# A nanobody against the helical face of a DUF3194 protein

A helical surface that mixes phenylalanine and leucine with acids, amides and serines poses a chemical problem. A binder has to cover the greasy side chains while giving hydrogen-bond partners to any polar groups it buries alongside them. Here the surface belongs to a DUF3194 domain-containing protein from Methanobacteriales, and the binder is a 114-residue nanobody. Every structure and binding change below is a computational prediction, not an observation.

Target sequence: MKNKLKNLTQEDLNQISDFISSSAQNFISQKVSQKEINDLDIKVELSYDEKLEVDITIDLSLDDLSSASPDIVDEAIEHSFEVLEPFLDLNFRT

Starting nanobody: QVQLVESGGGLVQAGGSLRLSCAASGSIDGAIMLGWYRQAPGKQRELVAAIISGGRTYYADSVKGRFTLSRDNAKNTVYLQMNSLKPEDTAVYYCNVLMEEPYWGQGTQVTVSS

The predicted pose of the binder on its target:
Amino acid sequence: MKNKLKNLTQEDLNQISDFISSSAQNFISQKVSQKEINDLDIKVELSYDEKLEVDITIDLSLDDLSSASPDIVDEAIEHSFEVLEPFLDLNFRT
Amino acid sequence: QVQLVESGGGLVQAGGSLRLSCAASGSIDGAIMLGWYRQAPGKQRELVAAIISGGRTYYADSVKGRFTLSRDNAKNTVYLQMNSLKPEDTAVYYCNVLMEEPYWGQGTQVTVSS
């Protein structure tokens, strides 16, 4: 049984947001070269009222000649949630 | 599986510098995150600096611009360069590697005197 989250401060929420954003960016960067990326915007919205709610939005614009998978954004989001859990367990549970 | 050994701590005057090293014995290729935490007496452990898989680096706001995290893959070692040290940086510093589970070093004391 997992321990519950500690009481999160705004600084804690910023750290969590930065971790998620970096995880998504790292995932995309492993699969798509920087030359293929026209624009990448990762928005992480957190709300904490009794529980932590996470919303990840990724807008990725690729060069027309890119052969990257069309699923890469969904996969990056999924990856970010997968790595978030051990990160929370290490840093933010009682 | 993985053992981590920190070194480089000690006593230093405010404004001074120290370089912490963390040598890993064993593969850390699958690490989700690796870096440094610190814990001062009576306080909770806090994340100081970390490298996420793929090379992005986090820094706590209190250390940005003063601390630099780096990695030497050939030596399987992670470094924390600490400049412009303040008494508030006094703590035990722990190396951490996060795989499916966390691995910790024994800690190295950093004491910054006024």
């Amino acid at each position: 049984m997992k321990n519950k989250l500690k009481n999160l401060t705004q600084e804690d929420l910023n750290q969590i947001s930065d971790f998620i954003s970096s995880s998504a960016q790292n995932f995309i960067s492993q699969k798509v070269s920087q030359k293929e990326i026209n624009d990448l915007d990762i928005k992480v919205e957190l709300s904490y009222d009794e529980k932590l709610e996470v919303d990840i939005t990724i807008d990725l614009s690729l060069d027309d000649l890119s052969s990257a998978s069309p699923d890469i954004v969904d996969e990056a989001i999924e990856h970010s949630f997968e790595v978030l859990e051990p990160f929370l367990d290490l840093n933010f549970r009682t | 599986q993985v053992q981590l050994v920190e070194s480089g701590g000690g006593l230093v005057q405010a404004g001074g510098s120290l370089r912490l090293s963390c040598a890993a014995s064993g593969s850390i290729d699958g690490a989700i995150m690796l870096g440094w935490y610190r814990q001062a007496p009576g306080k909770q452990r806090e994340l100081v600096a970390a490298i996420i898989s793929g090379g992005r680096t986090y820094y706590a706001d209190s250390v940005k611009g003063r601390f630099t995290l780096s990695r030497d893959n050939a030596k399987n070692t992670v470094y924390l360069q600490m400049n412009s040290l303040k008494p508030e940086d006094t703590a035990v510093y722990y190396c951490n590697v996060l795989m499916e589970e966390p691995y910790w070093g024994q800690g190295t004391q950093v004491t910054v005197s006024s």

Numbering runs sequentially along each chain and follows no antibody scheme. Substitutions are always in the nanobody, and each mutant is compared with the parent, the best design so far.

At the start, nanobody I32 (CDR1) rests on target F19 and V83, and M33 on target F87. Nanobody L98 (CDR3) covers target P86, F87 and L90, while Y37, P102 and W104 also gather around target L90.

## The CDR2 loop

Is the target predicted to be held less tightly after G54S? Yes, less tightly. The parent's G54 only grazes target N26, and the mutant has no reliable pose. Glycine allows backbone angles that other residues resist, so the loop may need it here.

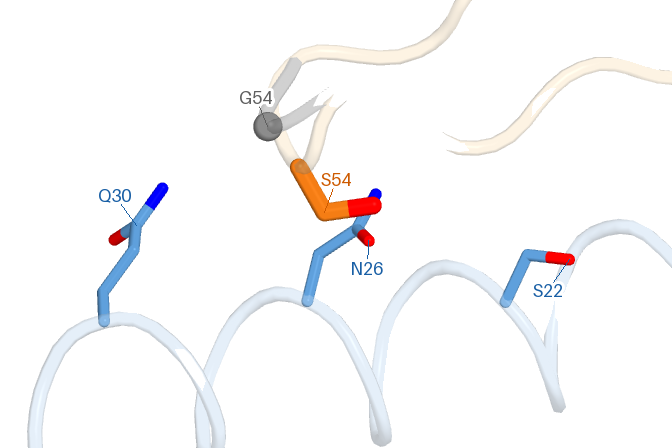
G54S, overlaid on the parent's pose near target S22, N26 and Q30, with the old side chain gray, the new one orange and target residues blue, as in all close-ups. The close-ups each come from a single predicted structure, whose polar contacts are dashed; the text goes by what most predictions agree on, which may be fewer bonds.

Is I52Y worth synthesizing for tighter binding? Likely yes: predicted binding improves. Isoleucine touches only target F19, whereas tyrosine spreads across target D18, F19, S22 and F87. A broad ring plausibly suits this meeting of aromatic and polar surface, outweighing a lost hydrogen bond from nanobody R45 to the backbone of target L90. This mutant becomes the parent.

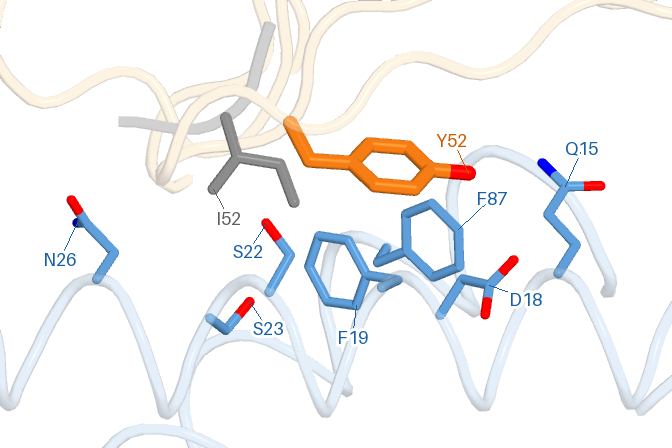
I52Y among target D18, F19, S22 and F87.

Does R56N enhance predicted binding? No, it is essentially unaltered. Arginine and asparagine both lie against target S22, suggesting that this contact needs neither length nor charge. The parent keeps R56.

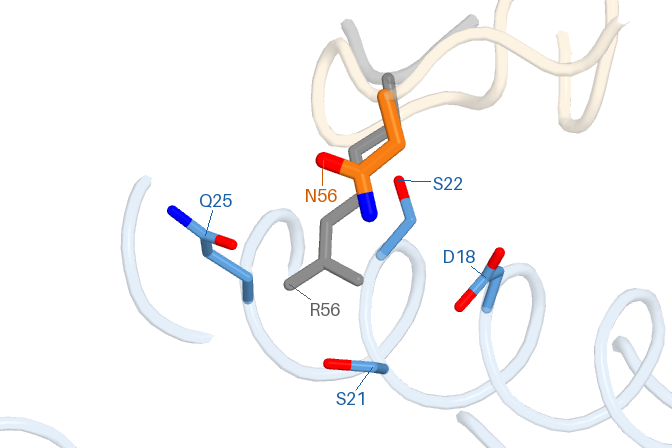
R56N beside target D18, S21, S22 and Q25.

Good or bad for predicted binding: S53T? Very bad. Serine rests against target N26. Threonine hydrogen-bonds to target S22 and N26, adds a backbone hydrogen bond with S22, and presses on S22 and Q25. These richer contacts do not explain the loss, though a branched side chain might strain the loop.

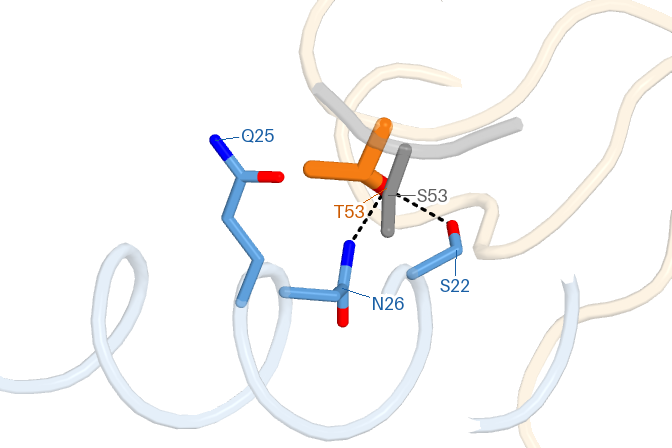
S53T near target S22, Q25 and N26, with the old binder overlaid on the new pose.

Relative to the parent, is Y58K a tighter or a looser binder in the model? Far looser. Tyrosine lies against target Q15, and with lysine no dependable pose emerges. A flexible, charged chain may be a poor replacement for the flat ring, even with the target's acidic E11 nearby.

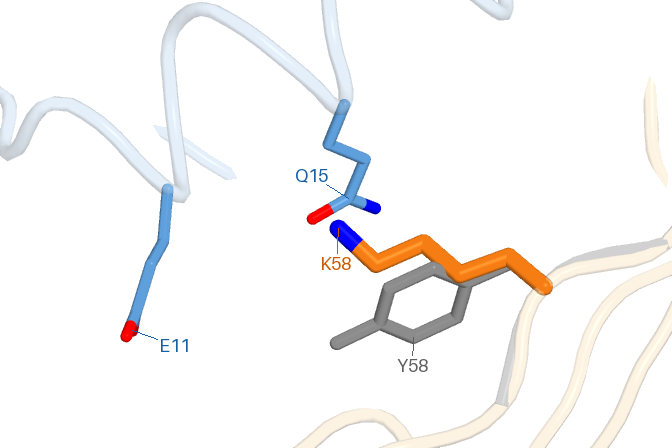
Y58K, overlaid on the parent's pose near target E11 and Q15.

What is the computed verdict on S53E: a help, a hindrance or neither? A help. Glutamate gives up serine's contact with target N26, lies against target S23, and hydrogen-bonds to target S23 and H79. Nanobody E53 and R56 also gain backbone hydrogen bonds with target S22. The long side chain seems to bring its carboxylate to donors that serine cannot reach. The parent now carries Y52 and E53.

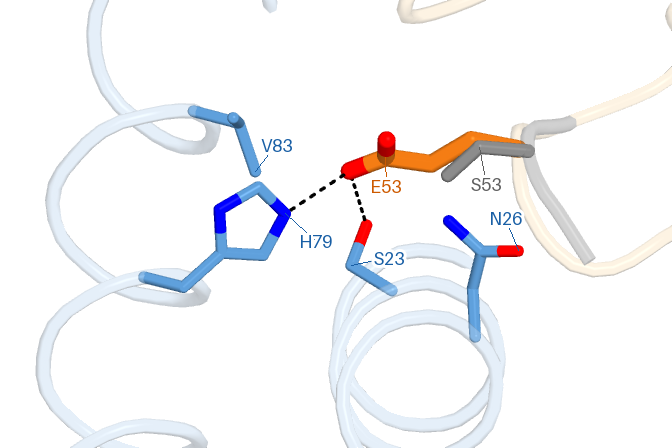
S53E among target S23, N26, H79 and V83.

## CDR1 and CDR2 along the target's helices

Will the modelled grip weaken after G30N with Y52L? Yes, greatly. Position 30, in CDR1, makes no lasting target contact as either residue. In this parent, Y52 hydrogen-bonds to target Q15 besides covering D18, F19, S22 and F87. Leucine keeps only F19, and nanobody R56 loses its backbone bond with target S22. Losing the ring is the likelier cause, but the pair does not isolate it.

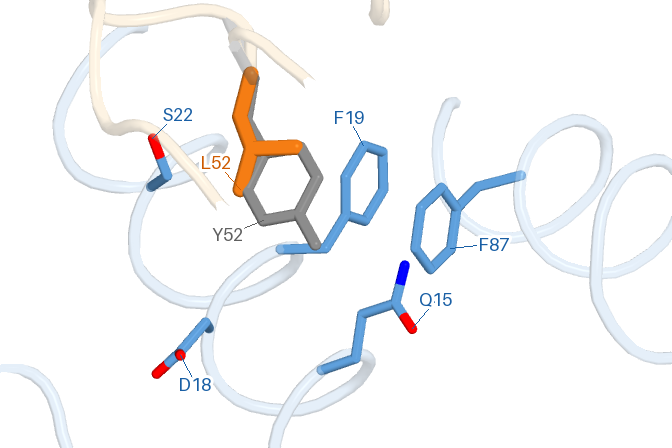
Y52L near target Q15, D18, F19, S22 and F87.

Does I32E merit synthesis as a tighter binder? No, it is predicted to bind far worse. Isoleucine sits against target F19, V83 and P86, and the glutamate mutant finds no convincing pose. A carboxylate here would presumably shed water and receive only hydrocarbon in return.

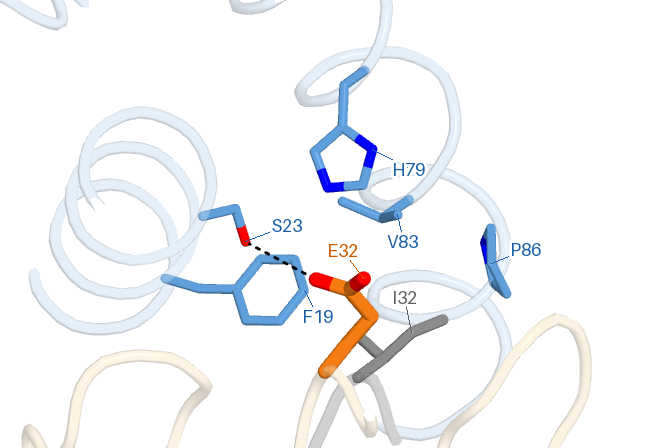
I32E near target F19, H79, V83 and P86.

Is computed binding enhanced by G30N with E53S? No, it is greatly diminished. N30 again has no steady target partner. Serine returns to target N26, abandoning target S23 and H79, and nanobody I32 slips off target P86. New backbone hydrogen bonds from nanobody G54 and G55 to target S22 do not make up the difference. Undoing the helpful S53E is the natural suspect, although two residues change.

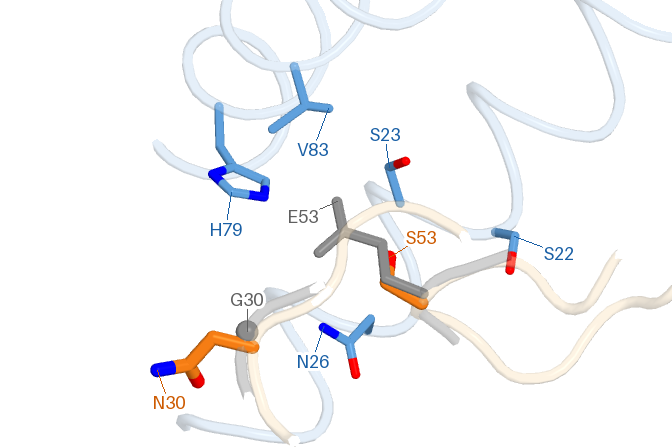
E53S and G30N, with target S22, S23, N26, H79 and V83.

Is Y58R good or bad for binding in the model? Bad. Here tyrosine hydrogen-bonds to target E11 and rests on target Q15. Arginine keeps the Q15 contact and forms salt bridges with target E11 and D18, but the interface shifts elsewhere. Nanobody Y52 leaves target F87, I32 leaves target P86, and Y37 trades its hydrogen bond to target N91 for simple contact. Meanwhile nanobody M33 reaches target L90, and R45 gains a backbone bond with target N91. Together with Y58K, this suggests that the ring seats the binder better than a positive charge does.

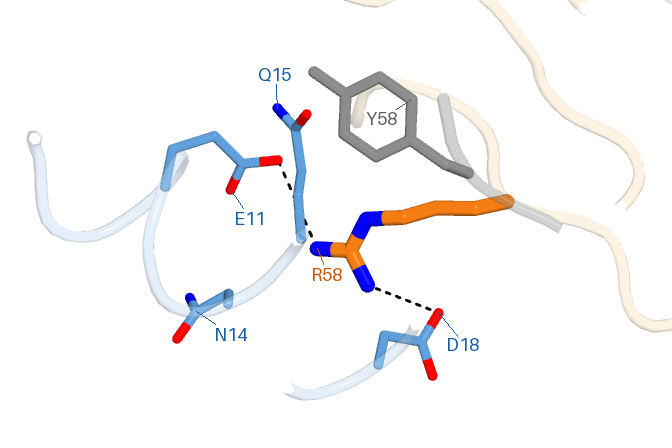
Y58R near target E11, N14, Q15 and D18.

Does the model make R56I tighter or looser than the parent? Neither; predicted affinity is about the same. Isoleucine loses the salt bridge that arginine makes with target D18 in this parent, but keeps both the packing and the backbone hydrogen bond with target S22. Nanobody G55 adds its own backbone bond with that serine. The salt bridge appears dispensable, perhaps because water competes for both charges. R56 stays.

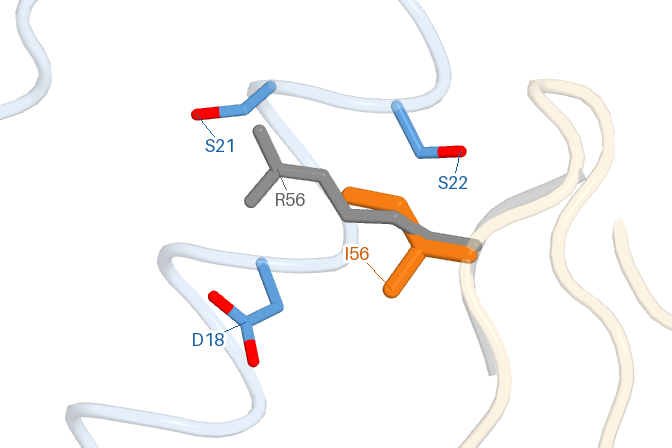
R56I beside target D18, S21 and S22.

Are I32E and G54S together predicted to help, hinder or do neither? They hinder badly. The parent's I32 covers target F19, V83 and P86, and its G54 brushes target S22 and N26. The mutant cannot be placed reliably. Each substitution is unfavorable alone, and I32E is enough for a loss this large.

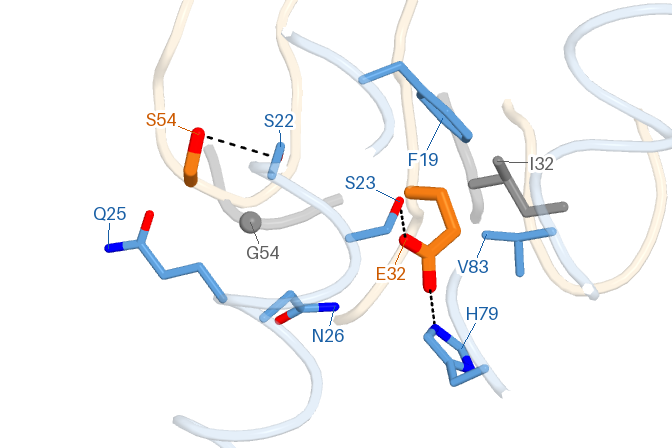
I32E and G54S, with target F19, S22, N26 and V83.

Is the target expected to be bound less tightly after Y52F? Yes, less tightly. Phenylalanine still covers target D18, F19 and F87, but loses the hydrogen bond to target Q15 and the contact with target S22. The backbone bond between nanobody R56 and target S22 also goes. Since only a hydroxyl is removed, that group evidently contributes, perhaps by holding the ring and loop in position.

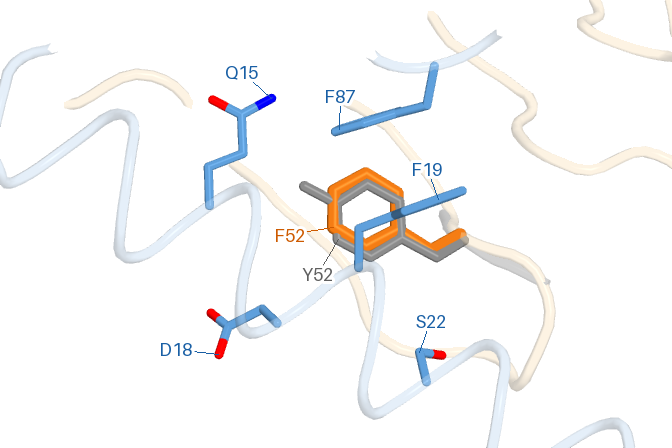
Y52F among target Q15, D18, F19, S22 and F87.

Would E53N be worth making for a tighter complex? No, its predicted binding is much poorer. Asparagine keeps the backbone hydrogen bond with target S22, but bonds to target N26 in place of S23 and H79. Nanobody R56 again loses its backbone bond. Polarity alone seems insufficient: asparagine lacks both the reach and the charge of glutamate.

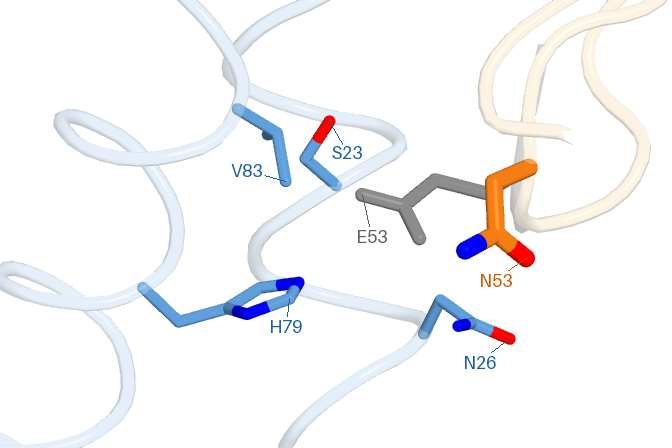
E53N near target S23, N26, H79 and V83.

Does Y52V with E53L strengthen modelled binding? No, it falls steeply. In the parent, these positions cover target F19 and F87 and hydrogen-bond to target Q15, S23 and H79. The mutant has no trustworthy pose. Valine lacks the ring, and neither new side chain can form hydrogen bonds, but their shares of the loss cannot be separated.

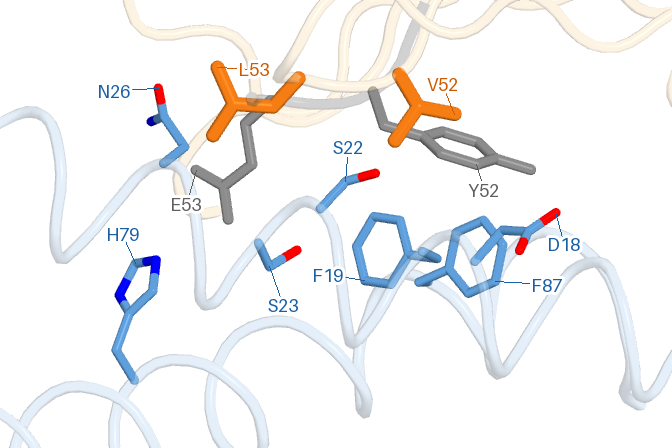
Y52V and E53L, with target F19, S23, H79 and F87.

## Across the three CDR loops

Good or bad for computed binding: G30N with M99F? Good. Position 30 has no steady target contact before or after, and position 99, in CDR3, merely skims target P86 as either residue. Elsewhere, nanobody G55 gains a backbone hydrogen bond with target S22, while I32 loses target P86. The contacts do not explain the gain. Loop shape may matter, but neither substitution can be credited alone. Both pass into the new parent.

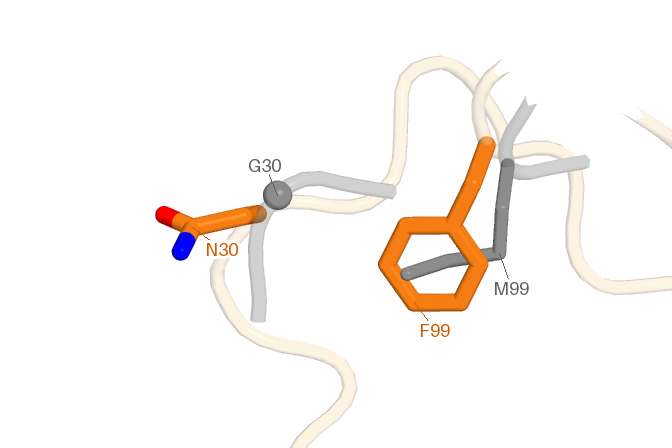
M99F and G30N, with no target residue close enough to be drawn.

Against this parent, is E53S predicted to be tighter or looser? Much looser. Serine falls back to target N26, losing the hydrogen bonds with target S23 and H79 and the backbone bond with target S22. Nanobody G54 picks up a backbone bond with S22, to little apparent benefit. As a lone substitution, this ties the loss to the removal of glutamate, so E53 stays.

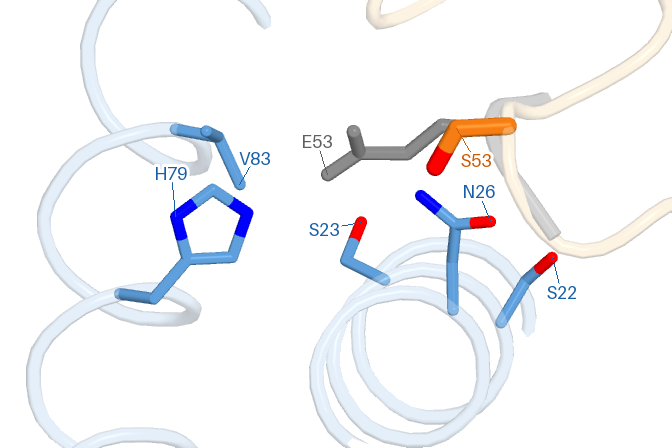
E53S among target S22, S23, N26, H79 and V83.

## The whole interface

The best design carries G30N, I52Y, S53E and M99F. It is predicted to bind far better than the starting nanobody, and its modelled interface is confident.

Final nanobody: QVQLVESGGGLVQAGGSLRLSCAASGSIDNAIMLGWYRQAPGKQRELVAAIYEGGRTYYADSVKGRFTLSRDNAKNTVYLQMNSLKPEDTAVYYCNVLFEEPYWGQGTQVTVSS

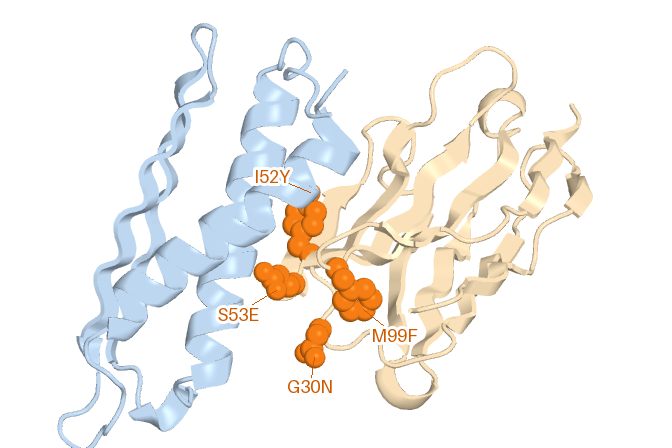
The final complex, with the target pale blue, the binder pale orange and the side chains that differ from the start as orange spheres.

## What this target wants from a binder

The predictions favor nonpolar cover for the target's hydrophobic patch. Nanobody I32 meets target F19 and V83, and M33, Y37, L98, P102 and W104 together cover target P86, F87 and L90, with Y37 also hydrogen-bonding to target N91. Of these positions only 32 is varied, and it rejects glutamate.

In CDR2, they favor tyrosine at 52, with its ring on target F19 and F87 and its hydroxyl available to target Q15. Position 53 does best with glutamate, which reaches target S23 and H79. Glycine is preferred at 54 and tyrosine at 58, while 56 tolerates arginine, asparagine or isoleucine against target S22. N30 and F99 are supported only as a pair.

The predictions argue against an acid at 32, removing the ring or hydroxyl at 52, short polar residues at 53, serine at 54, and a positive charge in place of the ring at 58, even when it makes salt bridges.